Engineer: The target is a DUF4411 family protein from Actinomycetes: MYLVDSNIVINGFRTYPPDSFPSYWRAIESFVERGKFLFHEKVCEEILIHEDDKSSWLKKTVPRDCWIRRDDEIESYRAVAKWARVDRQPAYNPQEVRQFLNIADSWLVASAHAKRFTILTNETPAASKEKRIKIPDAAEAFSIPCISNLQFLRRHNLRF

The starting binder is a 64-residue minibinder: NKREEIRRKFEKEFNKLYKEGDIEGLLELLVKMVEFIDTDEDEKLFDKFEKLFKELKKKERKKQ

The two are predicted to dock like this:
Amino acid sequence: MYLVDSNIVINGFRTYPPDSFPSYWRAIESFVERGKFLFHEKVCEEILIHEDDKSSWLKKTVPRDCWIRRDDEIESYRAVAKWARVDRQPAYNPQEVRQFLNIADSWLVASAHAKRFTILTNETPAASKEKRIKIPDAAEAFSIPCISNLQFLRRHNLRF
Amino acid sequence: NKREEIRRKFEKEFNKLYKEGDIEGLLELLVKMVEFIDTDEDEKLFDKFEKLFKELKKKERKKQ
């Protein structure tokens, strides 16, 4: 079961425009319908802010009663926040920690930790100059698997 | 001190929302507290709130 990063959808609409890549989106929708692709409420909120074609796609494809909710994740969220604030060495800048906690990224890690999901994200581990908290680095601290969109496509032998 | 004053404000708000049975409000408050936590006293207060929140959620699920 894959917990989907917002950017898979947001950048997916740019990379695979539905008009030119309808079979790509039919495959994604198939995985959602089979309960293999899961969307956290924080991810859904980030996508809905756009108020455009990807927001419409989300409303049609992932009804609100299917959203993964935060209400059983607060203990894991606390652990992720502590890791970002104090346990990780070298320390992150406090501004970067606040930003991470205020976006869906921290909840993706917390949810996957609490509910045993694999995270689907195109984020890569931080390069030496990167100061932002990256999903794969946080996930690794909690032994959470991450895969890229390309790794997902290859793993499932998907062609478009 | 400033931290103790903030903890008292969290406690007042938690008690209000708990009495009202406001699950969503309690969740939002706990999320804000996670960003606040720094000291052992903060951790202890959070532990108390989380336990009560879980108990309230169980109670509400049984009614449904």

Where do they meet?

Analyst: The binder's second and third helices lie against a mostly helical site. It combines the target's nonpolar surfaces at Ile74, Tyr77, Leu101 and Trp107 with its charged Arg70, Asp71, Asp72, Glu75, Arg78 and Arg85. Every structure and outcome here is computed, not measured.

Engineer: Taking that binder as the parent, what about Val31 to Ile with Glu35 to Tyr?

Analyst: The mutant ranks lower. Ile31 keeps valine's contact with the target's Trp107 but trades Tyr77 for Arg70. Tyr35 still touches Leu101 and adds a hydrogen bond to Asn102. Either larger side chain could be the poorer fit.

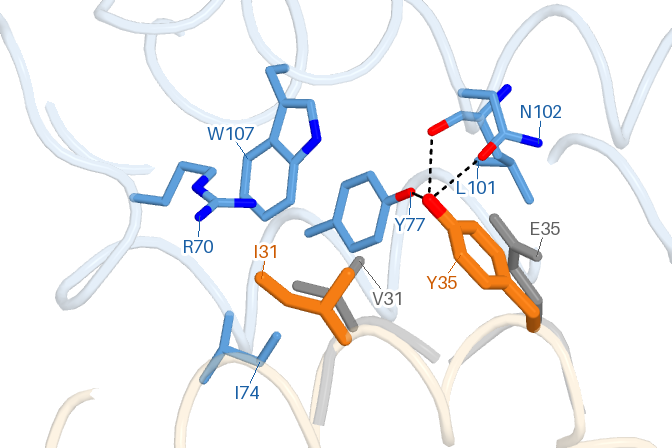
Val31 to Ile and Glu35 to Tyr near Tyr77, Asn102 and Trp107, with old side chains gray, new ones orange and target residues blue. Each close-up shows one of several predicted models, with close polar atoms joined by dashes; the text counts only contacts that most of the models share.

Engineer: And Leu27 to His?

Analyst: It comes out behind in the prediction. Histidine lies against the target's Arg70 and Asp71, as leucine does, and adds a hydrogen bond to Arg70's backbone. That bond may not repay the cost of sheltering a polar ring from water.

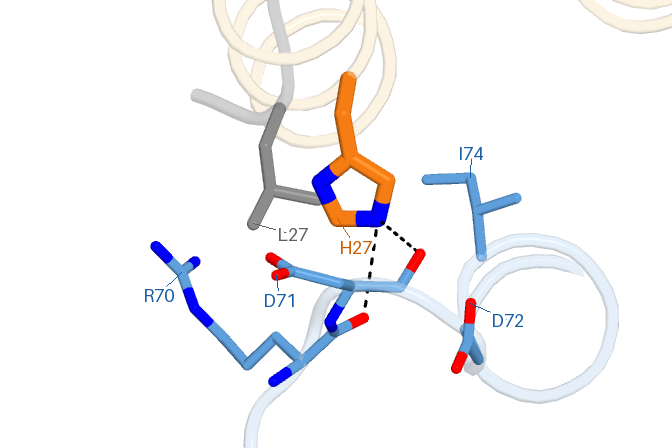
Leu27 to His beside the target's Arg70 and Asp71.

Engineer: How about Glu24 to Lys with Leu27 to Ile?

Analyst: This pair ranks higher and becomes the parent. Neither residue at 24 makes a lasting target contact. Ile27 rests on Arg70 but leaves Asp71, while the binder's Glu35 gains a hydrogen bond to Tyr77. Either the charge reversal or the reshaped nonpolar side chain could be responsible.

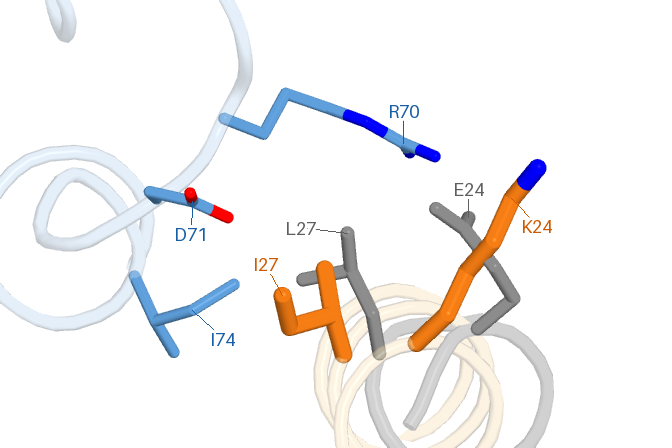
Glu24 to Lys and Leu27 to Ile, with the target's Arg70, Asp71 and Ile74.

Engineer: What does Phe53 to Val do?

Analyst: The mutant ranks lower. Neither side chain consistently touches the target, and the binder's Ile27 even gains contact with Ile74, so the contacts don't explain it. Perhaps the ring supports the binder's own fold.

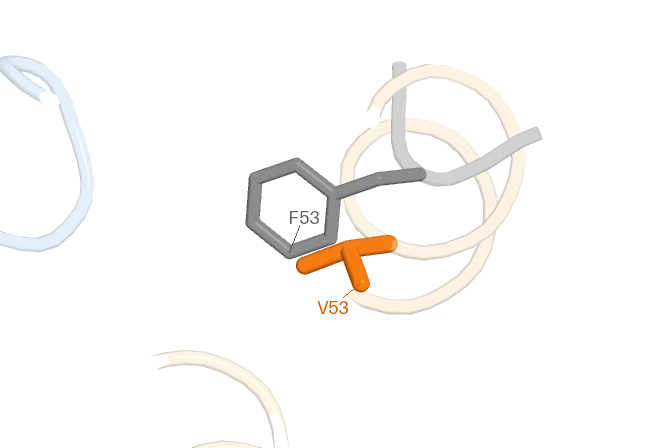
Phe53 to Val, with no target residue near enough to draw.

Engineer: Glu35 to Asp together with Asp47 to Gly?

Analyst: That comes out far behind. The shorter Asp35 loses the bond to the target's Tyr77 and only grazes Leu101 and Arg85. Gly47 gives up the salt bridge to Arg78, and the binder's Glu43 loses its backbone hydrogen bond there too. Glycine may also loosen the helix.

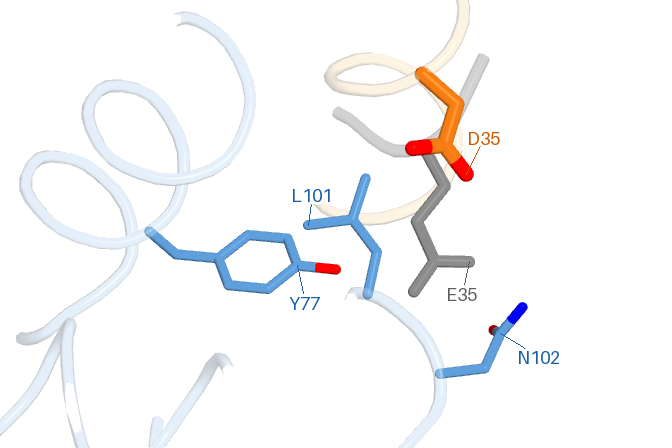
Glu35 to Asp near the target's Tyr77, Leu101 and Asn102.

Engineer: And Asp47 to Asn alone?

Analyst: It ranks lower. The salt bridge to the target's Arg78 becomes a hydrogen bond, Glu43's backbone bond again disappears, and the binder's Lys57 shifts from Asp72 to Asp71. Asparagine is about aspartate's size, so the negative charge probably matters.

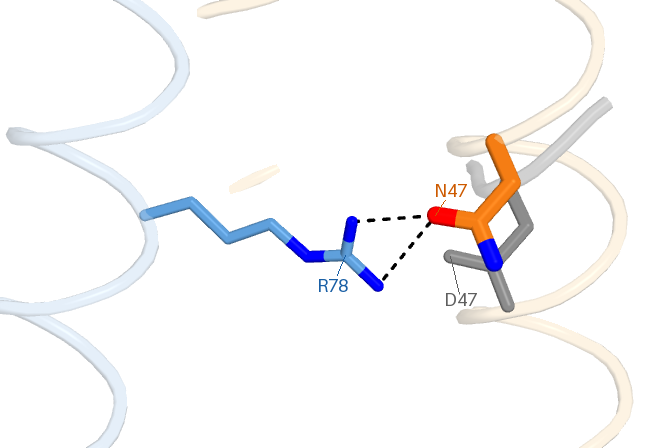
Asp47 to Asn beside the target's Arg78.

Engineer: What about Glu35 to Asp with Arg61 to Val?

Analyst: The parent stays ahead in the prediction. Asp35 keeps the Tyr77 bond here and makes a backbone hydrogen bond with the target's Arg85, but no longer reaches Leu101. Val61 loses arginine's salt bridge to Asp72, and the binder's Lys57 lets go of Asp72 too. Either substitution could carry the cost.

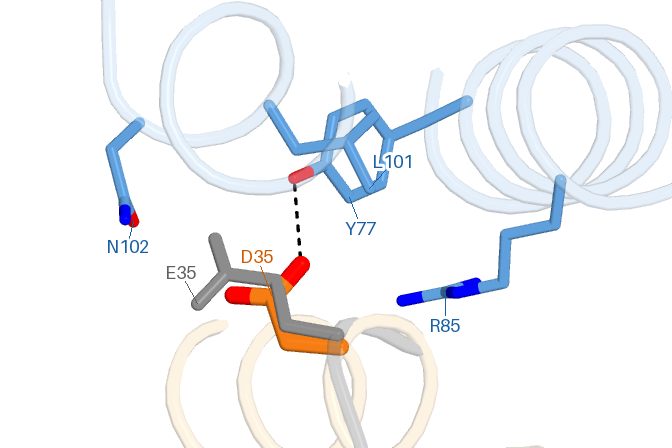
Glu35 to Asp with the target's Tyr77, Arg85 and Leu101.

Engineer: Lys57 to Pro?

Analyst: This mutant ranks lower. Lysine's salt bridge to the target's Asp72 goes, and nothing replaces it. Proline also lacks the backbone NH that a helix uses for hydrogen bonding, so distortion of the third helix may be the larger problem.

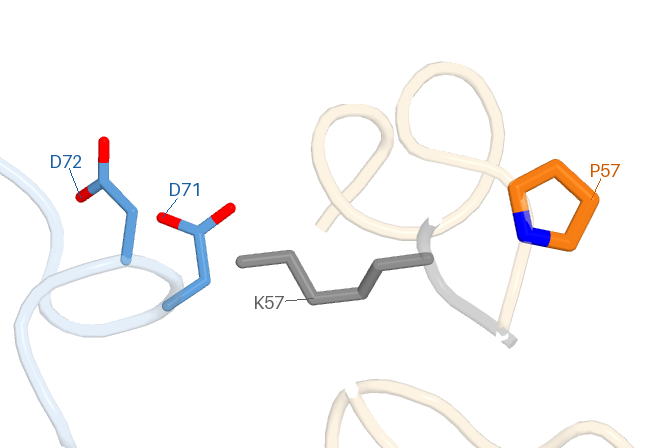
Lys57 to Pro near the target's Asp71 and Asp72.

Engineer: How does Glu35 to Gln fare?

Analyst: It comes out ahead and is the new parent. Gln35 keeps glutamate's bond to the target's Tyr77 and its packing on Leu101, then adds hydrogen bonds to Asn102 and the Leu101 backbone. The amide has the same reach but can donate as well as accept, which likely suits this uncharged patch.

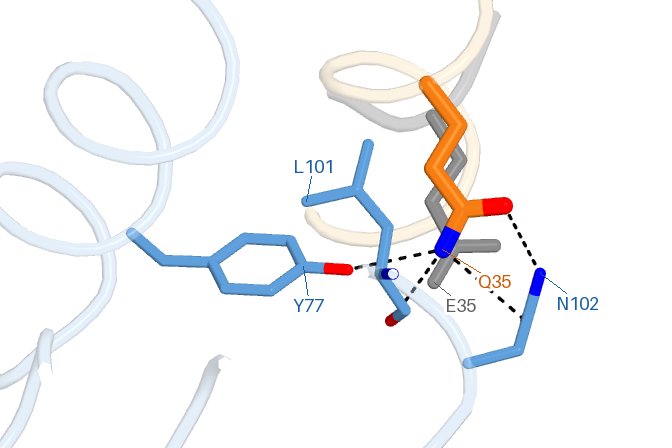
Glu35 to Gln among the target's Tyr77, Leu101 and Asn102.

Engineer: Leu30 to Glu with Gln35 to Met?

Analyst: The pair ranks lower. Met35 touches the target's Leu101 and Asn102 without glutamine's hydrogen bonds. Glu30 still meets Ile74, but puts a charge where leucine offers a nonpolar match. The binder's Glu50 also loses a salt bridge to Arg78. Both substitutions plausibly hurt.

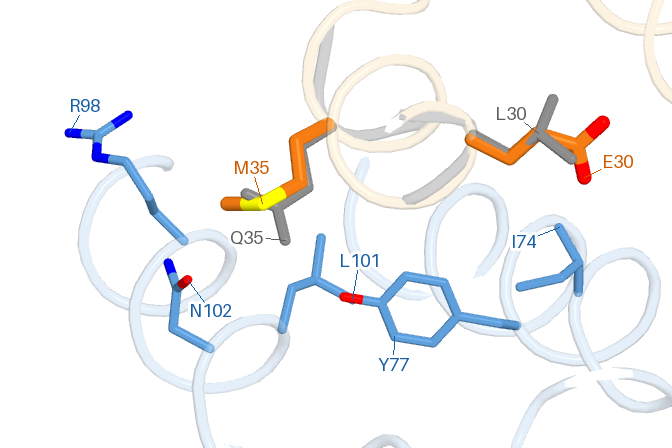
Leu30 to Glu and Gln35 to Met, with the target's Ile74, Leu101 and Asn102.

Engineer: And Leu30 to Tyr?

Analyst: It falls far behind in the prediction. Tyr30 still lies on the target's Ile74, but the surroundings rearrange. Despite new packing elsewhere, the binder's Val31 leaves Trp107, and Gln35 loses its bonds to Tyr77 and the Leu101 backbone. The bulky ring seems to unseat the helix.

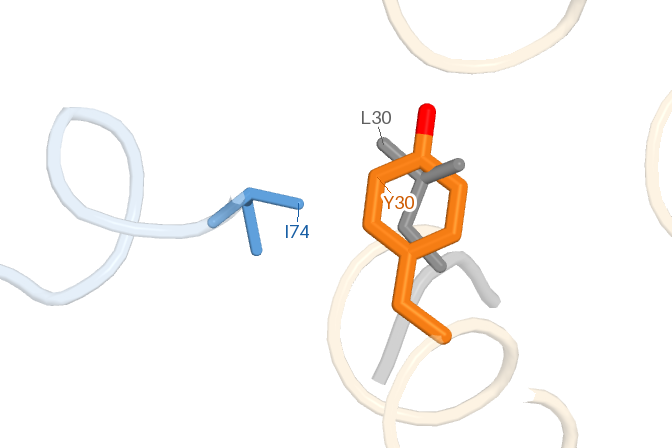
Leu30 to Tyr against the target's Ile74.

Engineer: What about Val34 to Phe?

Analyst: That ranks much lower. Phe34 adds the target's Ile74 to valine's contacts with Tyr77 and Arg78. However, the binder's Gln35 loses those same bonds, and its Asp38 loses a salt bridge to Arg85. The space probably accommodates only a small side chain.

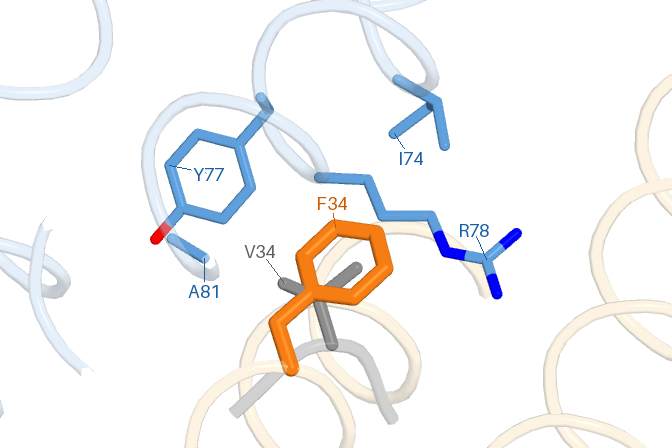
Val34 to Phe among the target's Ile74, Tyr77 and Arg78.

Engineer: Phe46 to Met?

Analyst: The mutant ranks higher, so it takes over as parent. Phenylalanine touches the target's Ile74 and Arg78, whereas methionine keeps only Arg78. The binder's Glu43 gains a salt bridge to Arg85. A slimmer, flexible side chain may let the nearby charges pair more easily.

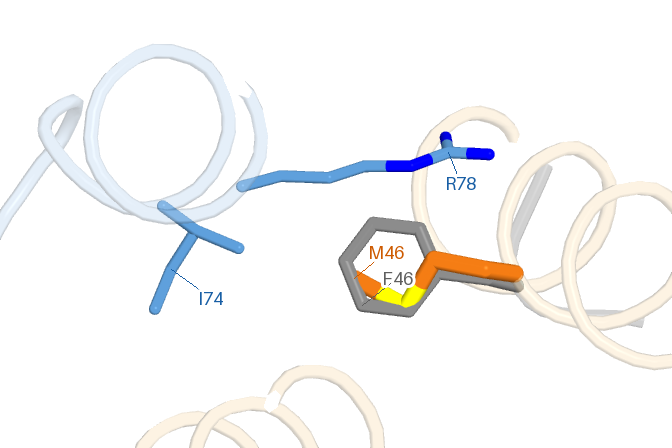
Phe46 to Met beside the target's Ile74 and Arg78.

Engineer: What happens with Glu28 to Tyr?

Analyst: It ranks about level, and the parent stays. Glutamate's salt bridge to the target's Arg70 vanishes, and tyrosine finds no stable partner. That bridge apparently contributes little, perhaps because water competes for both charges.

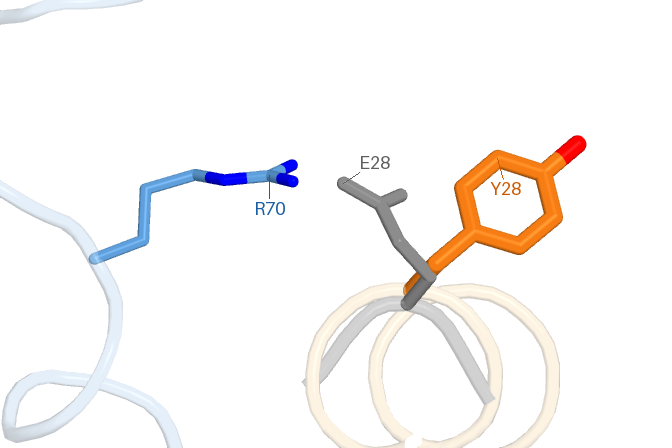
Glu28 to Tyr near the target's Arg70.

Engineer: Glu50 to Met with Arg61 to Pro?

Analyst: The prediction is essentially a tie, so neither is kept. Met50 gives up the salt bridge to the target's Arg78, but removes a like charge near Glu75 and nestles against Ile74 and Glu75. Pro61 loses the Asp72 bridge, though so near the chain's end it may disturb little helix. Gains and losses could be cancelling.

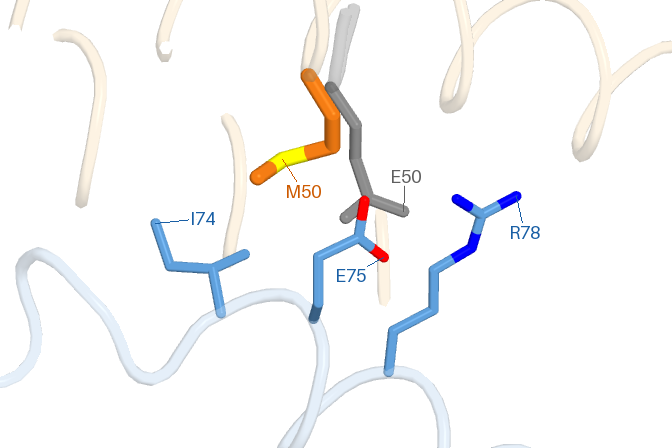
Glu50 to Met with the target's Ile74, Glu75 and Arg78.

Engineer: And Lys57 to Met?

Analyst: It ranks about the same and is not kept. Methionine trades the salt bridge with the target's Asp72 for packing on Asp71. The charge therefore looks dispensable, supporting the idea that proline's trouble here is its backbone.

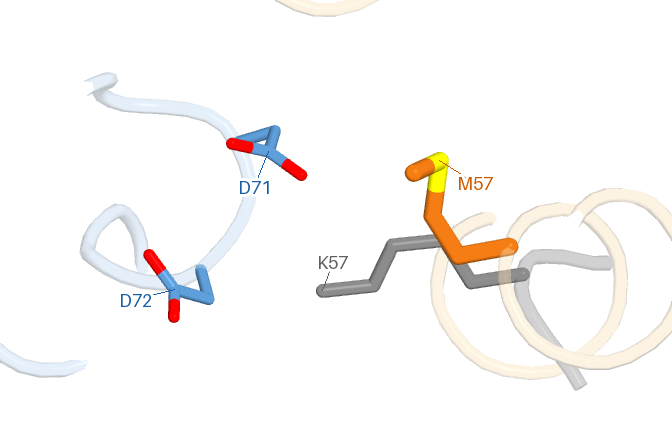
Lys57 to Met beside the target's Asp71 and Asp72.

Engineer: Which design is best overall?

Analyst: The one carrying Glu24 to Lys, Leu27 to Ile, Glu35 to Gln and Phe46 to Met. It ranks far higher than the start, with a confidently predicted interface: NKREEIRRKFEKEFNKLYKEGDIKGLIELLVKMVQFIDTDEDEKLMDKFEKLFKELKKKERKKQ

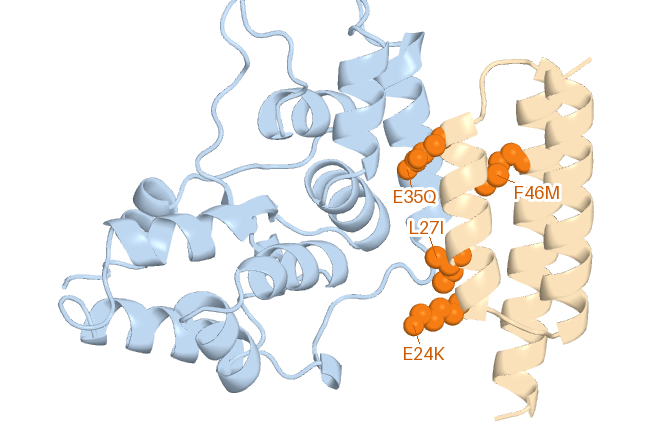
The final complex, with the target pale blue, the binder pale orange and side chains that differ from the start as orange spheres.

Engineer: So what does this target want from a binder?

Analyst: The predictions favor modest nonpolar side chains along the second helix: the binder's Ile27 on the target's Arg70, Leu30 on Ile74, Val31 on Tyr77 and Trp107, and Val34 on Tyr77 and Arg78. At binder position 35 they favor glutamine, which reaches Tyr77, Leu101 and Asn102 with hydrogen bonds.

Facing the target's Arg78 and Arg85, they favor acids, with Asp47 directly tested and Glu43 and Asp38 also forming bridges, plus a flexible methionine at 46. The binder's salt bridges from 28 and 57 look optional. The predictions argue against aromatic rings at 30 or 34, histidine at 27, removing the charge at 47, shrinking Phe53 to valine, and proline at 57.